A surface that mixes hydrocarbon with negative charge sets a binder two tasks at once. Nonpolar side chains must be covered closely enough to exclude water, while nearby carboxylates must either stay hydrated or find a partner. The site considered here is of this kind. It spans helical and loop residues of a two-component system response regulator from an unclassified Nitrospirota bacterium, and the binder is a helical miniprotein of 69 residues. Every structure below is a prediction, and every outcome is inferred from those predictions without any measurement.

Target sequence: MASDKDHSILIVDDEESICLLYQAELDDRGYSVRVQTDGTRAMEDIERFHPDLVILDIKMPGADGLEILDHIKSRFPDIDVILNSAYGSFRNEASARKADGYVIKSSDMTDLLKTIEKVLA

Starting binder sequence: DEEDEDKVQKLKHKFFKLVAKYKRKKKDGDDDDDDEIEEILEIYKELKKKLSERKMERIAKIAEQALNN

Predicted starting complex, target first:
């Protein structure tokens, strides 16, 4: 039932409102959560904090989440990545298949929470 | 239950949208932020009716941290 309080999550998404919503819910469930709204700084945060999980938006100004996913898997294969996209169209792209999960972005966090639990199990 | 949880999540999201908008206005030097503040407070009151004190404190803390960032 209770989540592992030691798990750390980095949310990378330029939409600050969704980041804050997700942070509130995940903090309440015991995760250690950080937010990065500037996708160009995502790899800096990942190298610095080495989160257990990255929740990663695909389309961001100045940054491509699929490229970031590729870099994470190349440099830090132990870090799990869930893609959190407004669109399902990227699910079948070769680089998107490298992710540990793929969730459609929503204020309804049911699918995201289930995927987090599965990935971190 | 599920409909109530969905309404609460949407209300939380609207709250954080207003917080983000207010933050942008303050960063841009726009002093005409009274509408956002009023709506933030109204939604906060609505959330308080539906959520525990602990959850409301967490929401307030996250909003405060975002505004100070």
């Amino acid at each position: 039932m209770a989540s592992d309080k030691d798990h750390s999550i980095l949310i990378v998404d330029d939409e600050e409102s969704i980041c804050l919503l997700y942070q509130a819910e995940l903090d309440d469930r015991g995760y250690s959560v950080r937010v990065q709204t500037d996708g160009t700084r995502a790899m800096e945060d990942i190298e610095r904090f080495h989160p257990d999980l990255v929740i990663l938006d695909i389309k961001m100004p100045g940054a491509d989440g699929l490229e970031i996913l590729d870099h994470i898997k190349s440099r830090f294969p132990d870090i799990d990545v869930i893609l959190n996209s407004a669109y399902g169209s990227f699910r079948n792209e070769a680089s998107a298949r490298k992710a540990d999960g793929y969730v459609i972005k929503s204020s309804d966090m049911t699918d995201l929470l289930k995927t987090i639990e599965k990935v971190l199990a | 239950d599920e409909e109530d949880e969905d309404k609460v999540q949407k209300l939380k999201h609207k709250f954080f949208k207003l917080v983000a908008k207010y933050k942008r206005k303050k960063k841009d030097g726009d002093d005409d932020d009274d509408d956002e503040i009023e709506e933030i407070l109204e939604i906060y009151k609505e959330l308080k009716k539906k959520l525990s004190e602990r959850k409301m404190e967490r929401i307030a803390k996250i909003a405060e941290q975002a505004l100070n960032n």

The binder presents its first and third helices to the target. Each candidate is compared with the parent sequence, meaning the best design up to that point, and mutations always refer to the binder.

## Candidate 1: F16Y and K23R

The F16Y/K23R variant is predicted to bind the target far worse. In the parent sequence, F16 of the first helix lies against target S17, L20, L21 and A24, while K23 forms a salt bridge with target E16. Tyrosine brings a hydroxyl to a largely nonpolar patch, and arginine keeps the charge but changes its shape. The candidate cannot be placed reliably on the target, and either mutation could be responsible.

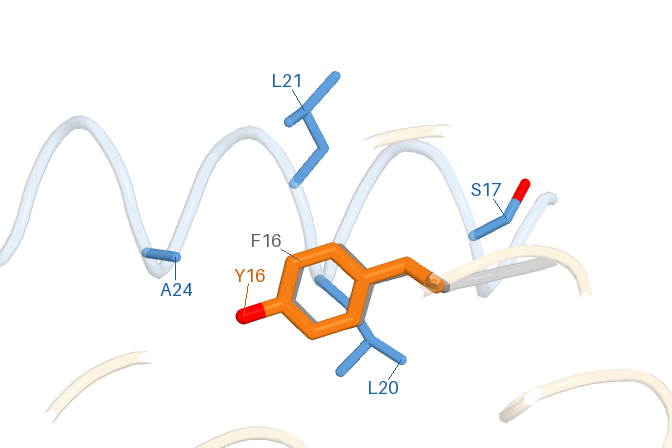
F16Y beside target S17, L20, L21 and A24, with the old side chain in gray, the new one in orange and target residues in blue. Dashes in these pictures mark polar contacts in a single prediction; the text counts only contacts that most of the models share.

## Candidate 2: F16T and K17R

Against the parent sequence, the F16T/K17R variant loses heavily on predicted affinity. Threonine is too short to cover the surface that the phenyl ring covers, which plausibly leaves target L20 and L21 exposed. The neighboring K17, which rests on target S17, changes more conservatively. No dependable complex emerges to test this reading.

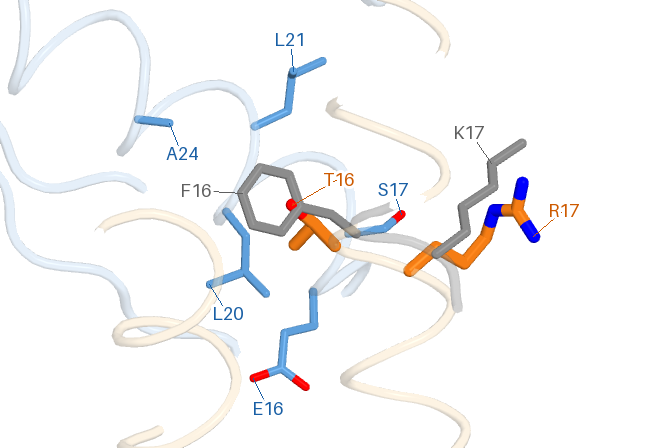
F16T and K17R, overlaid on the earlier design's pose, near target E16, S17, L20, L21 and A24.

## Candidate 3: F16Y and I62V

With F16Y and I62V, the binder's predicted affinity falls steeply. I62, on the third helix, touches target L20, Q23 and A24, so it shares part of its patch with F16. Adding a hydroxyl on one side and removing a carbon on the other may spoil their joint fit, although the binding geometry is too uncertain to show it.

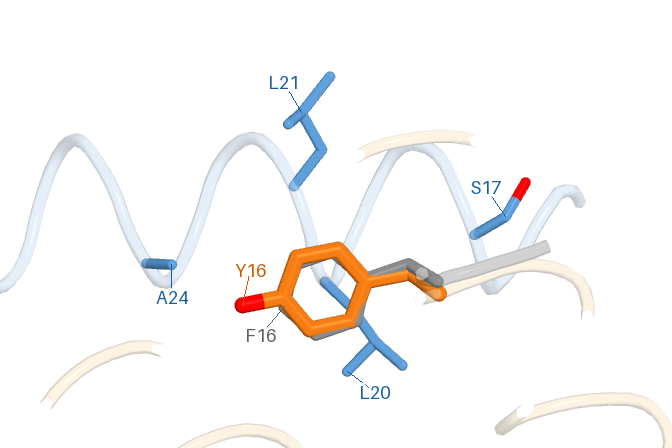
F16Y with target S17, L20, L21 and A24.

## Candidate 4: R58P and I62V

On this prediction, R58P with I62V would make binding much weaker. The binder's R58 lies along target D27 and D28 and pairs with the charge of D28. Proline cannot form that salt bridge and, lacking an amide hydrogen, tends to disrupt a helix. With I62 also shortened one turn away, the model finds no convincing arrangement.

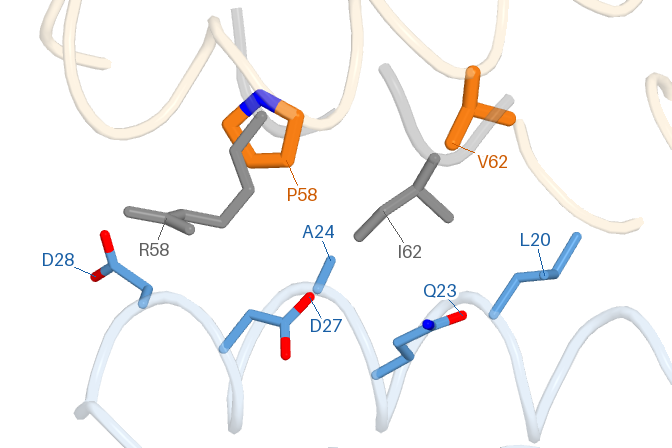
R58P and I62V, overlaid on the earlier design's pose, near target L20, Q23, A24, D27 and D28.

## Candidate 5: H13L and I37L

The H13L/I37L variant, modelled in complex with the target, appears to be a stronger binder. H13, on the first helix, hydrogen bonds to target S17 and also touches I18, L21 and S107. Leucine gives up the hydrogen bond but keeps all these neighbors, and a hydrocarbon probably suits I18 and L21 better than a polar imidazole does. Position 37, on the second helix, has no lasting target contact with either residue, though an indirect contribution remains possible. Both mutations enter the parent sequence.

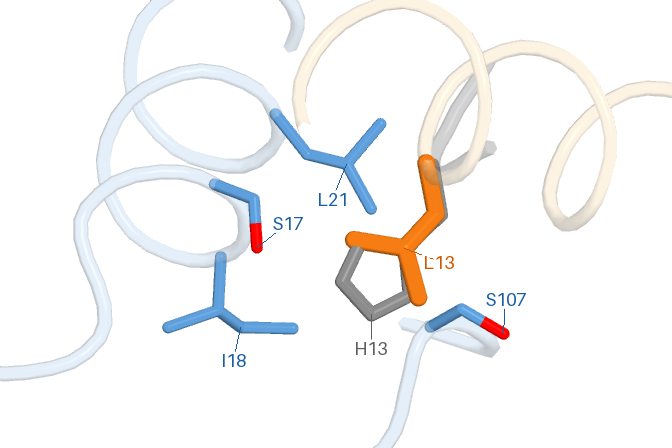
H13L among target S17, I18, L21 and S107.

## Candidate 6: Q9K and K23Y

The Q9K/K23Y variant probably binds far worse, according to the model. Q9, on the first helix, hydrogen bonds to the backbone of target S107 in a loop, and lysine replaces its amide with a longer, charged group. Tyrosine at 23 forfeits the salt bridge to target E16. Both polar contacts are thus altered together, and the candidate has no well-defined placement.

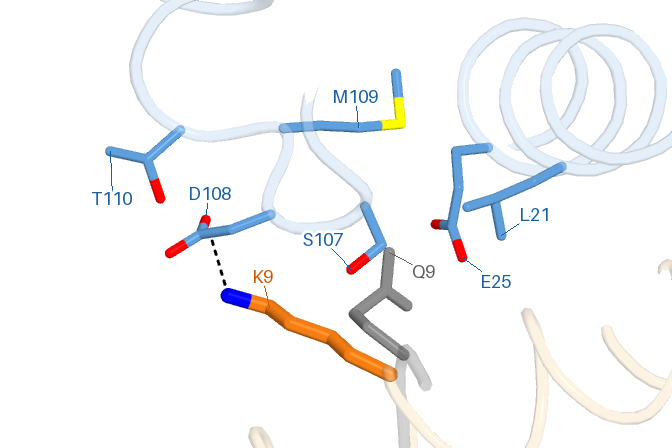
Q9K near target L21, E25, S107, D108 and T110.

## Candidate 7: Q9G and F16Y

Set against the parent sequence, the Q9G/F16Y variant loses on computed affinity. Glycine drops the hydrogen bond to target S107 and only grazes that residue. Y16 still meets target S17, L20 and L21 but no longer A24, and the binder's L13 loses touch with target I18. This suggests that the extra hydroxyl unsettles the nonpolar core, though glycine may share the blame.

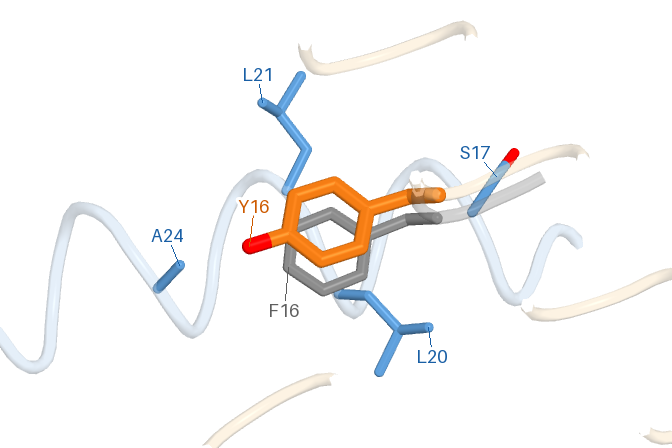
F16Y against target S17, L20, L21 and A24.

## Candidate 8: R54Y and I62V

When R54Y and I62V are introduced, predicted affinity falls sharply. In the parent sequence, R54 of the third helix forms a salt bridge with target D28, which the neutral tyrosine scarcely reaches. V62 keeps target L20 and A24 but loses Q23. Charge pairing and surface coverage both diminish, and each may contribute.

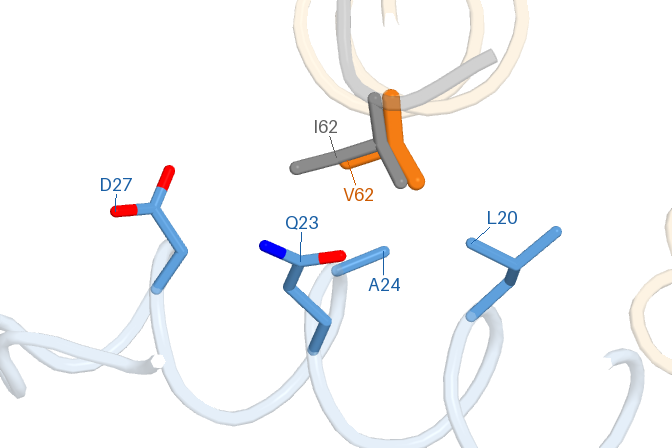
I62V with target L20, Q23, A24 and D27.

## Candidate 9: K10R and K55G

The model indicates that K10R with K55G would make binding weaker. Position 10, on the first helix, only brushes target S107 as either lysine or arginine. K55, on the third, has a salt bridge to target D28, whereas glycine makes no steady contact and also favors a helix less. The change at 55 is therefore the likelier cause.

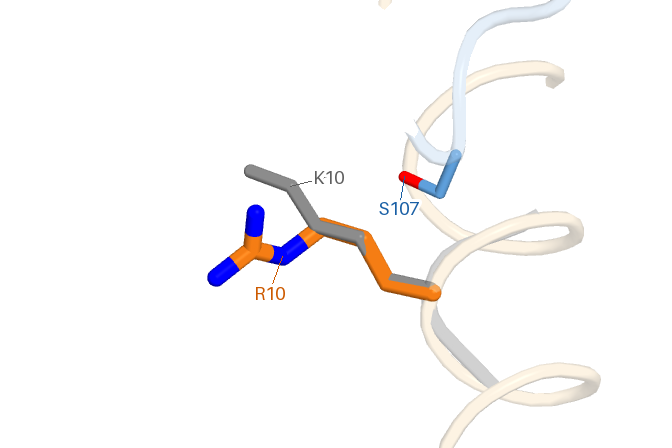
K10R near target S107.

## Candidate 10: K7Y and A66L

Modelled with the target, the K7Y/A66L variant seems a much weaker binder. K7 has no persistent target contact, but A66, near the end of the third helix, sets its methyl group against target L20. Leucine may be too large for that space and hold the helix away. Crowding remains an inference, since the complex is not modelled with confidence.

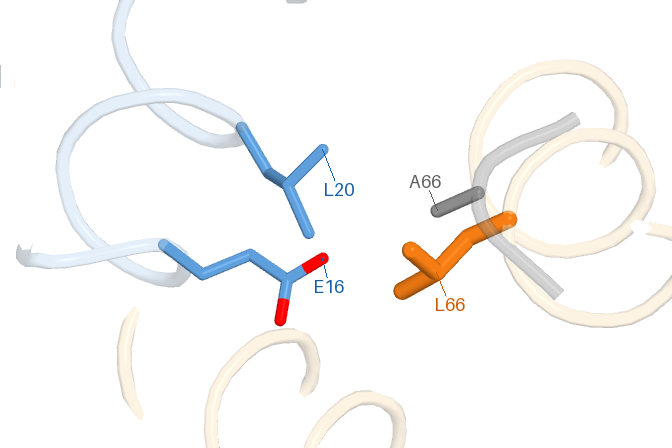
A66L beside target E16 and L20.

## Candidate 11: E5R and Q9G

The E5R/Q9G variant is expected to bind the target better. E5, early in the first helix, makes no steady contact, whereas arginine forms a salt bridge with target D108 and a hydrogen bond to T110. Its long side chain and guanidinium group suit this acidic, polar edge. G9 again gives up the hydrogen bond to target S107, a loss the new contacts appear to outweigh. Q9G is evidently tolerable here, which strengthens the case against F16Y in candidate 7. Both mutations are carried forward.

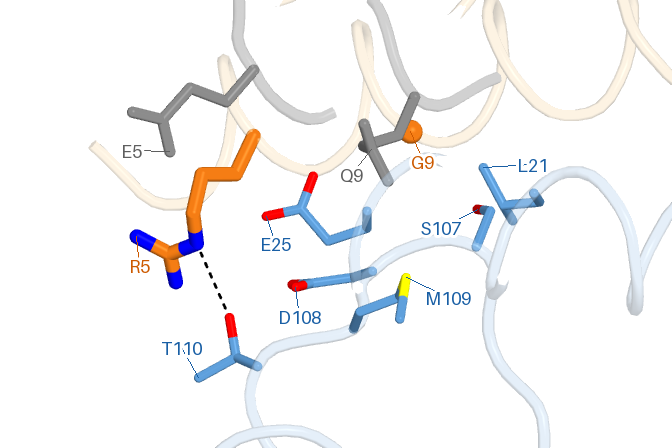
E5R and Q9G near target S107, D108, M109 and T110.

## Candidate 12: K55G and R58F

Compared with the parent sequence, the K55G/R58F variant loses by a wide margin on predicted affinity. In the parent, K55 pairs with target D28, and R58 with both D27 and D28. Neither glycine nor phenylalanine can compensate these carboxylates, which may explain why the binder has no credible position on the target.

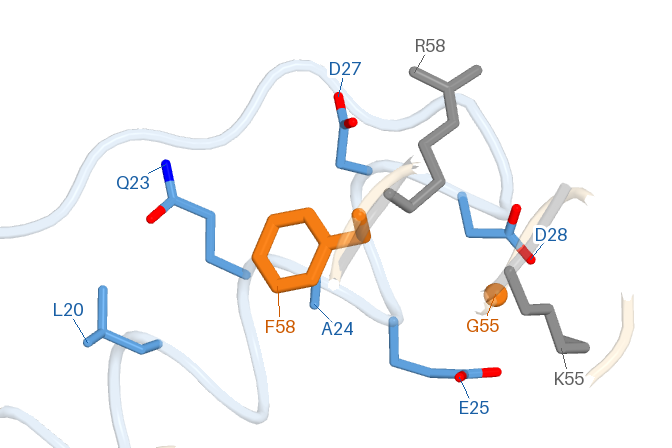
K55G and R58F, overlaid on the earlier design's pose, near target A24, E25, D27 and D28.

## Candidate 13: L13M and R58M

With L13M and R58M in place, the modelled affinity falls. M13 touches the same target residues as leucine, namely S17, I18, L21 and S107. M58 lies against target A24, D27 and D28 but forms no salt bridges. Methionine imitates the flexible stem of arginine without its charged tip, so the comparison suggests that contact alone is not enough beside these aspartates.

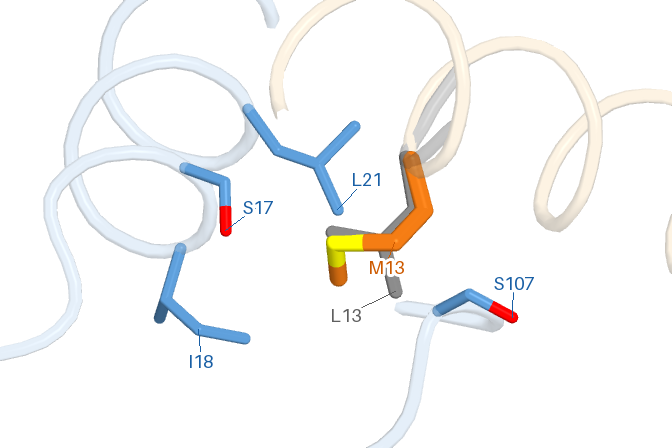
L13M among target S17, I18, L21 and S107.

## Candidate 14: K12V and F16Y

On this prediction, K12V with F16Y would weaken binding greatly. K12, on the first helix, uses both parts of lysine: its hydrocarbon stem rests on target L21 and its ammonium group pairs with E25. Valine has neither the reach nor the charge. Tyrosine again alters the ring over the nonpolar patch, and the pair yields no trustworthy complex.

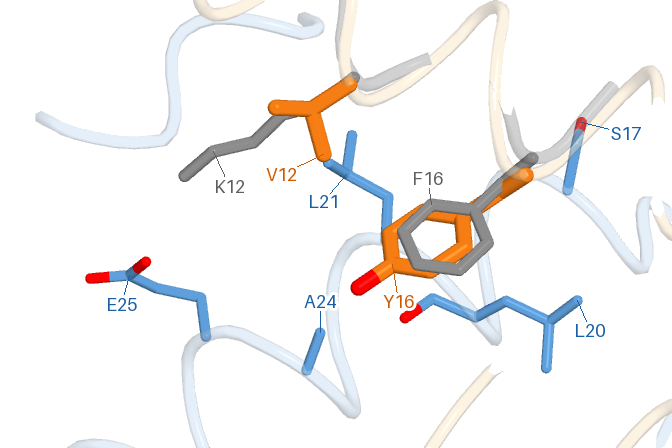
K12V and F16Y, overlaid on the earlier design's pose, near target S17, L20, L21, A24 and E25.

## Candidate 15: R58Y and A66G

As modelled, the R58Y/A66G variant looks to be a far weaker binder. Tyrosine can donate a hydrogen bond but cannot replace the charge that R58 offers target D27 and D28. Glycine removes the methyl group that meets target L20. The third helix plausibly loses its hold in both places, and its position is left unresolved.

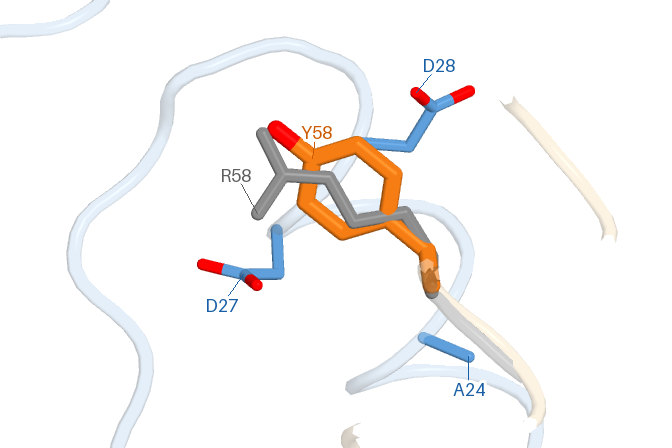
R58Y near target A24, D27 and D28.

## Candidate 16: K23R and A66Q

The K23R/A66Q variant is predicted to bind much worse. Arginine could in principle preserve the salt bridge to target E16, while glutamine puts a larger, polar group where alanine meets target L20. No reliable structure separates their effects, but the result fits a space at 66 sized for a methyl group.

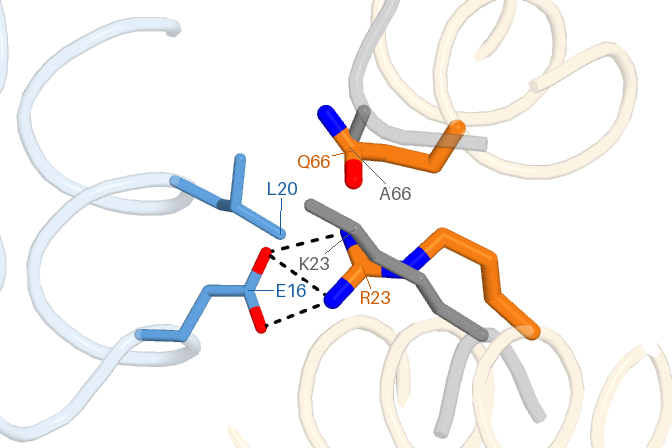
K23R and A66Q beside target E16 and L20.

## Candidate 17: D6L and A20V

Against the parent sequence, the D6L/A20V variant wins on predicted affinity. Both mutations lie on the first helix. D6 makes only glancing contact with target S107 and D108, and carries the same charge as the latter. Leucine removes that likely repulsion and settles against D108. Valine keeps the contact of A20 with target E16 and extends it to S17. Either gain could account for the result, and both mutations are kept.

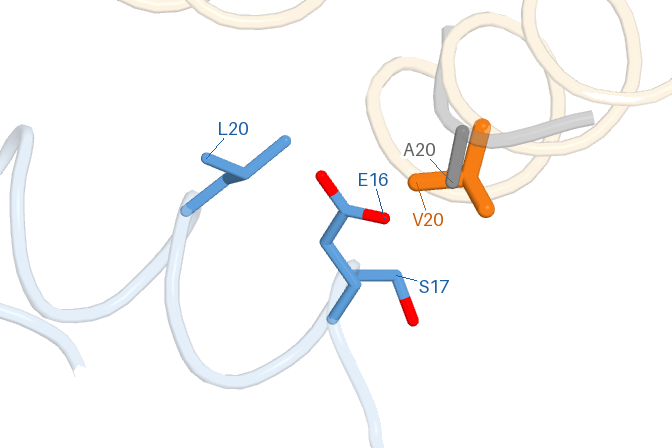
A20V with target E16, S17 and L20.

## What the site asks of a binder

Candidate 17 is the best design overall, with a confidently modelled interface and a predicted affinity far above that of the starting design. It carries E5R, D6L, Q9G, H13L, A20V and I37L.

Final binder sequence: DEEDRLKVGKLKLKFFKLVVKYKRKKKDGDDDDDDELEEILEIYKELKKKLSERKMERIAKIAEQALNN

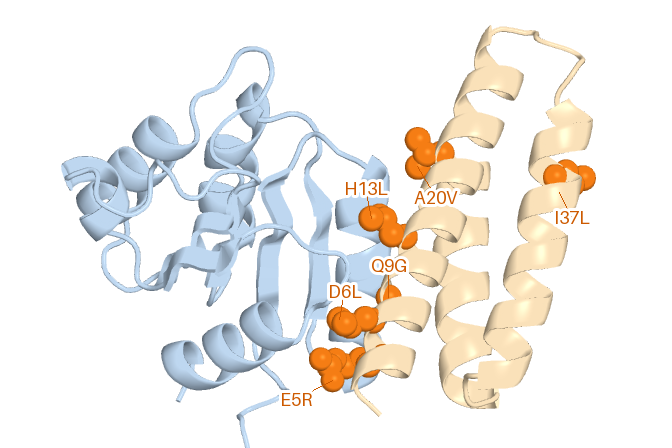
The final complex, with the target in pale blue, the binder in pale orange and side chains that differ from the start as orange spheres.

The predictions favor a closely fitted nonpolar center. The binder's L13, F16, I62 and A66 cover target I18, L20, L21 and A24, and V20 extends the contact over E16 and S17. The preferred side chains are leucine at 13, an unsubstituted phenyl ring at 16, isoleucine at 62 and alanine at 66.

Around that center, the predictions favor long, positively charged side chains. Binder R5 meets target D108, K12 meets E25, K23 meets E16, and R54, K55 and R58 gather around D28, with R58 also reaching D27. A neutral residue at 6 appears preferable to an acid beside target D108, and the hydrogen bonds first made by Q9 and H13 seem dispensable.

The changes to avoid, on these predictions, are tyrosine or threonine at 16, valine at 62, a larger or smaller residue at 66, and loss of the positive charges facing the target's acids. Because all mutations come in pairs, these preferences rest on contacts and recurring patterns, and are best supported at 16, 58, 62 and 66, where every candidate carrying a change is predicted to bind worse.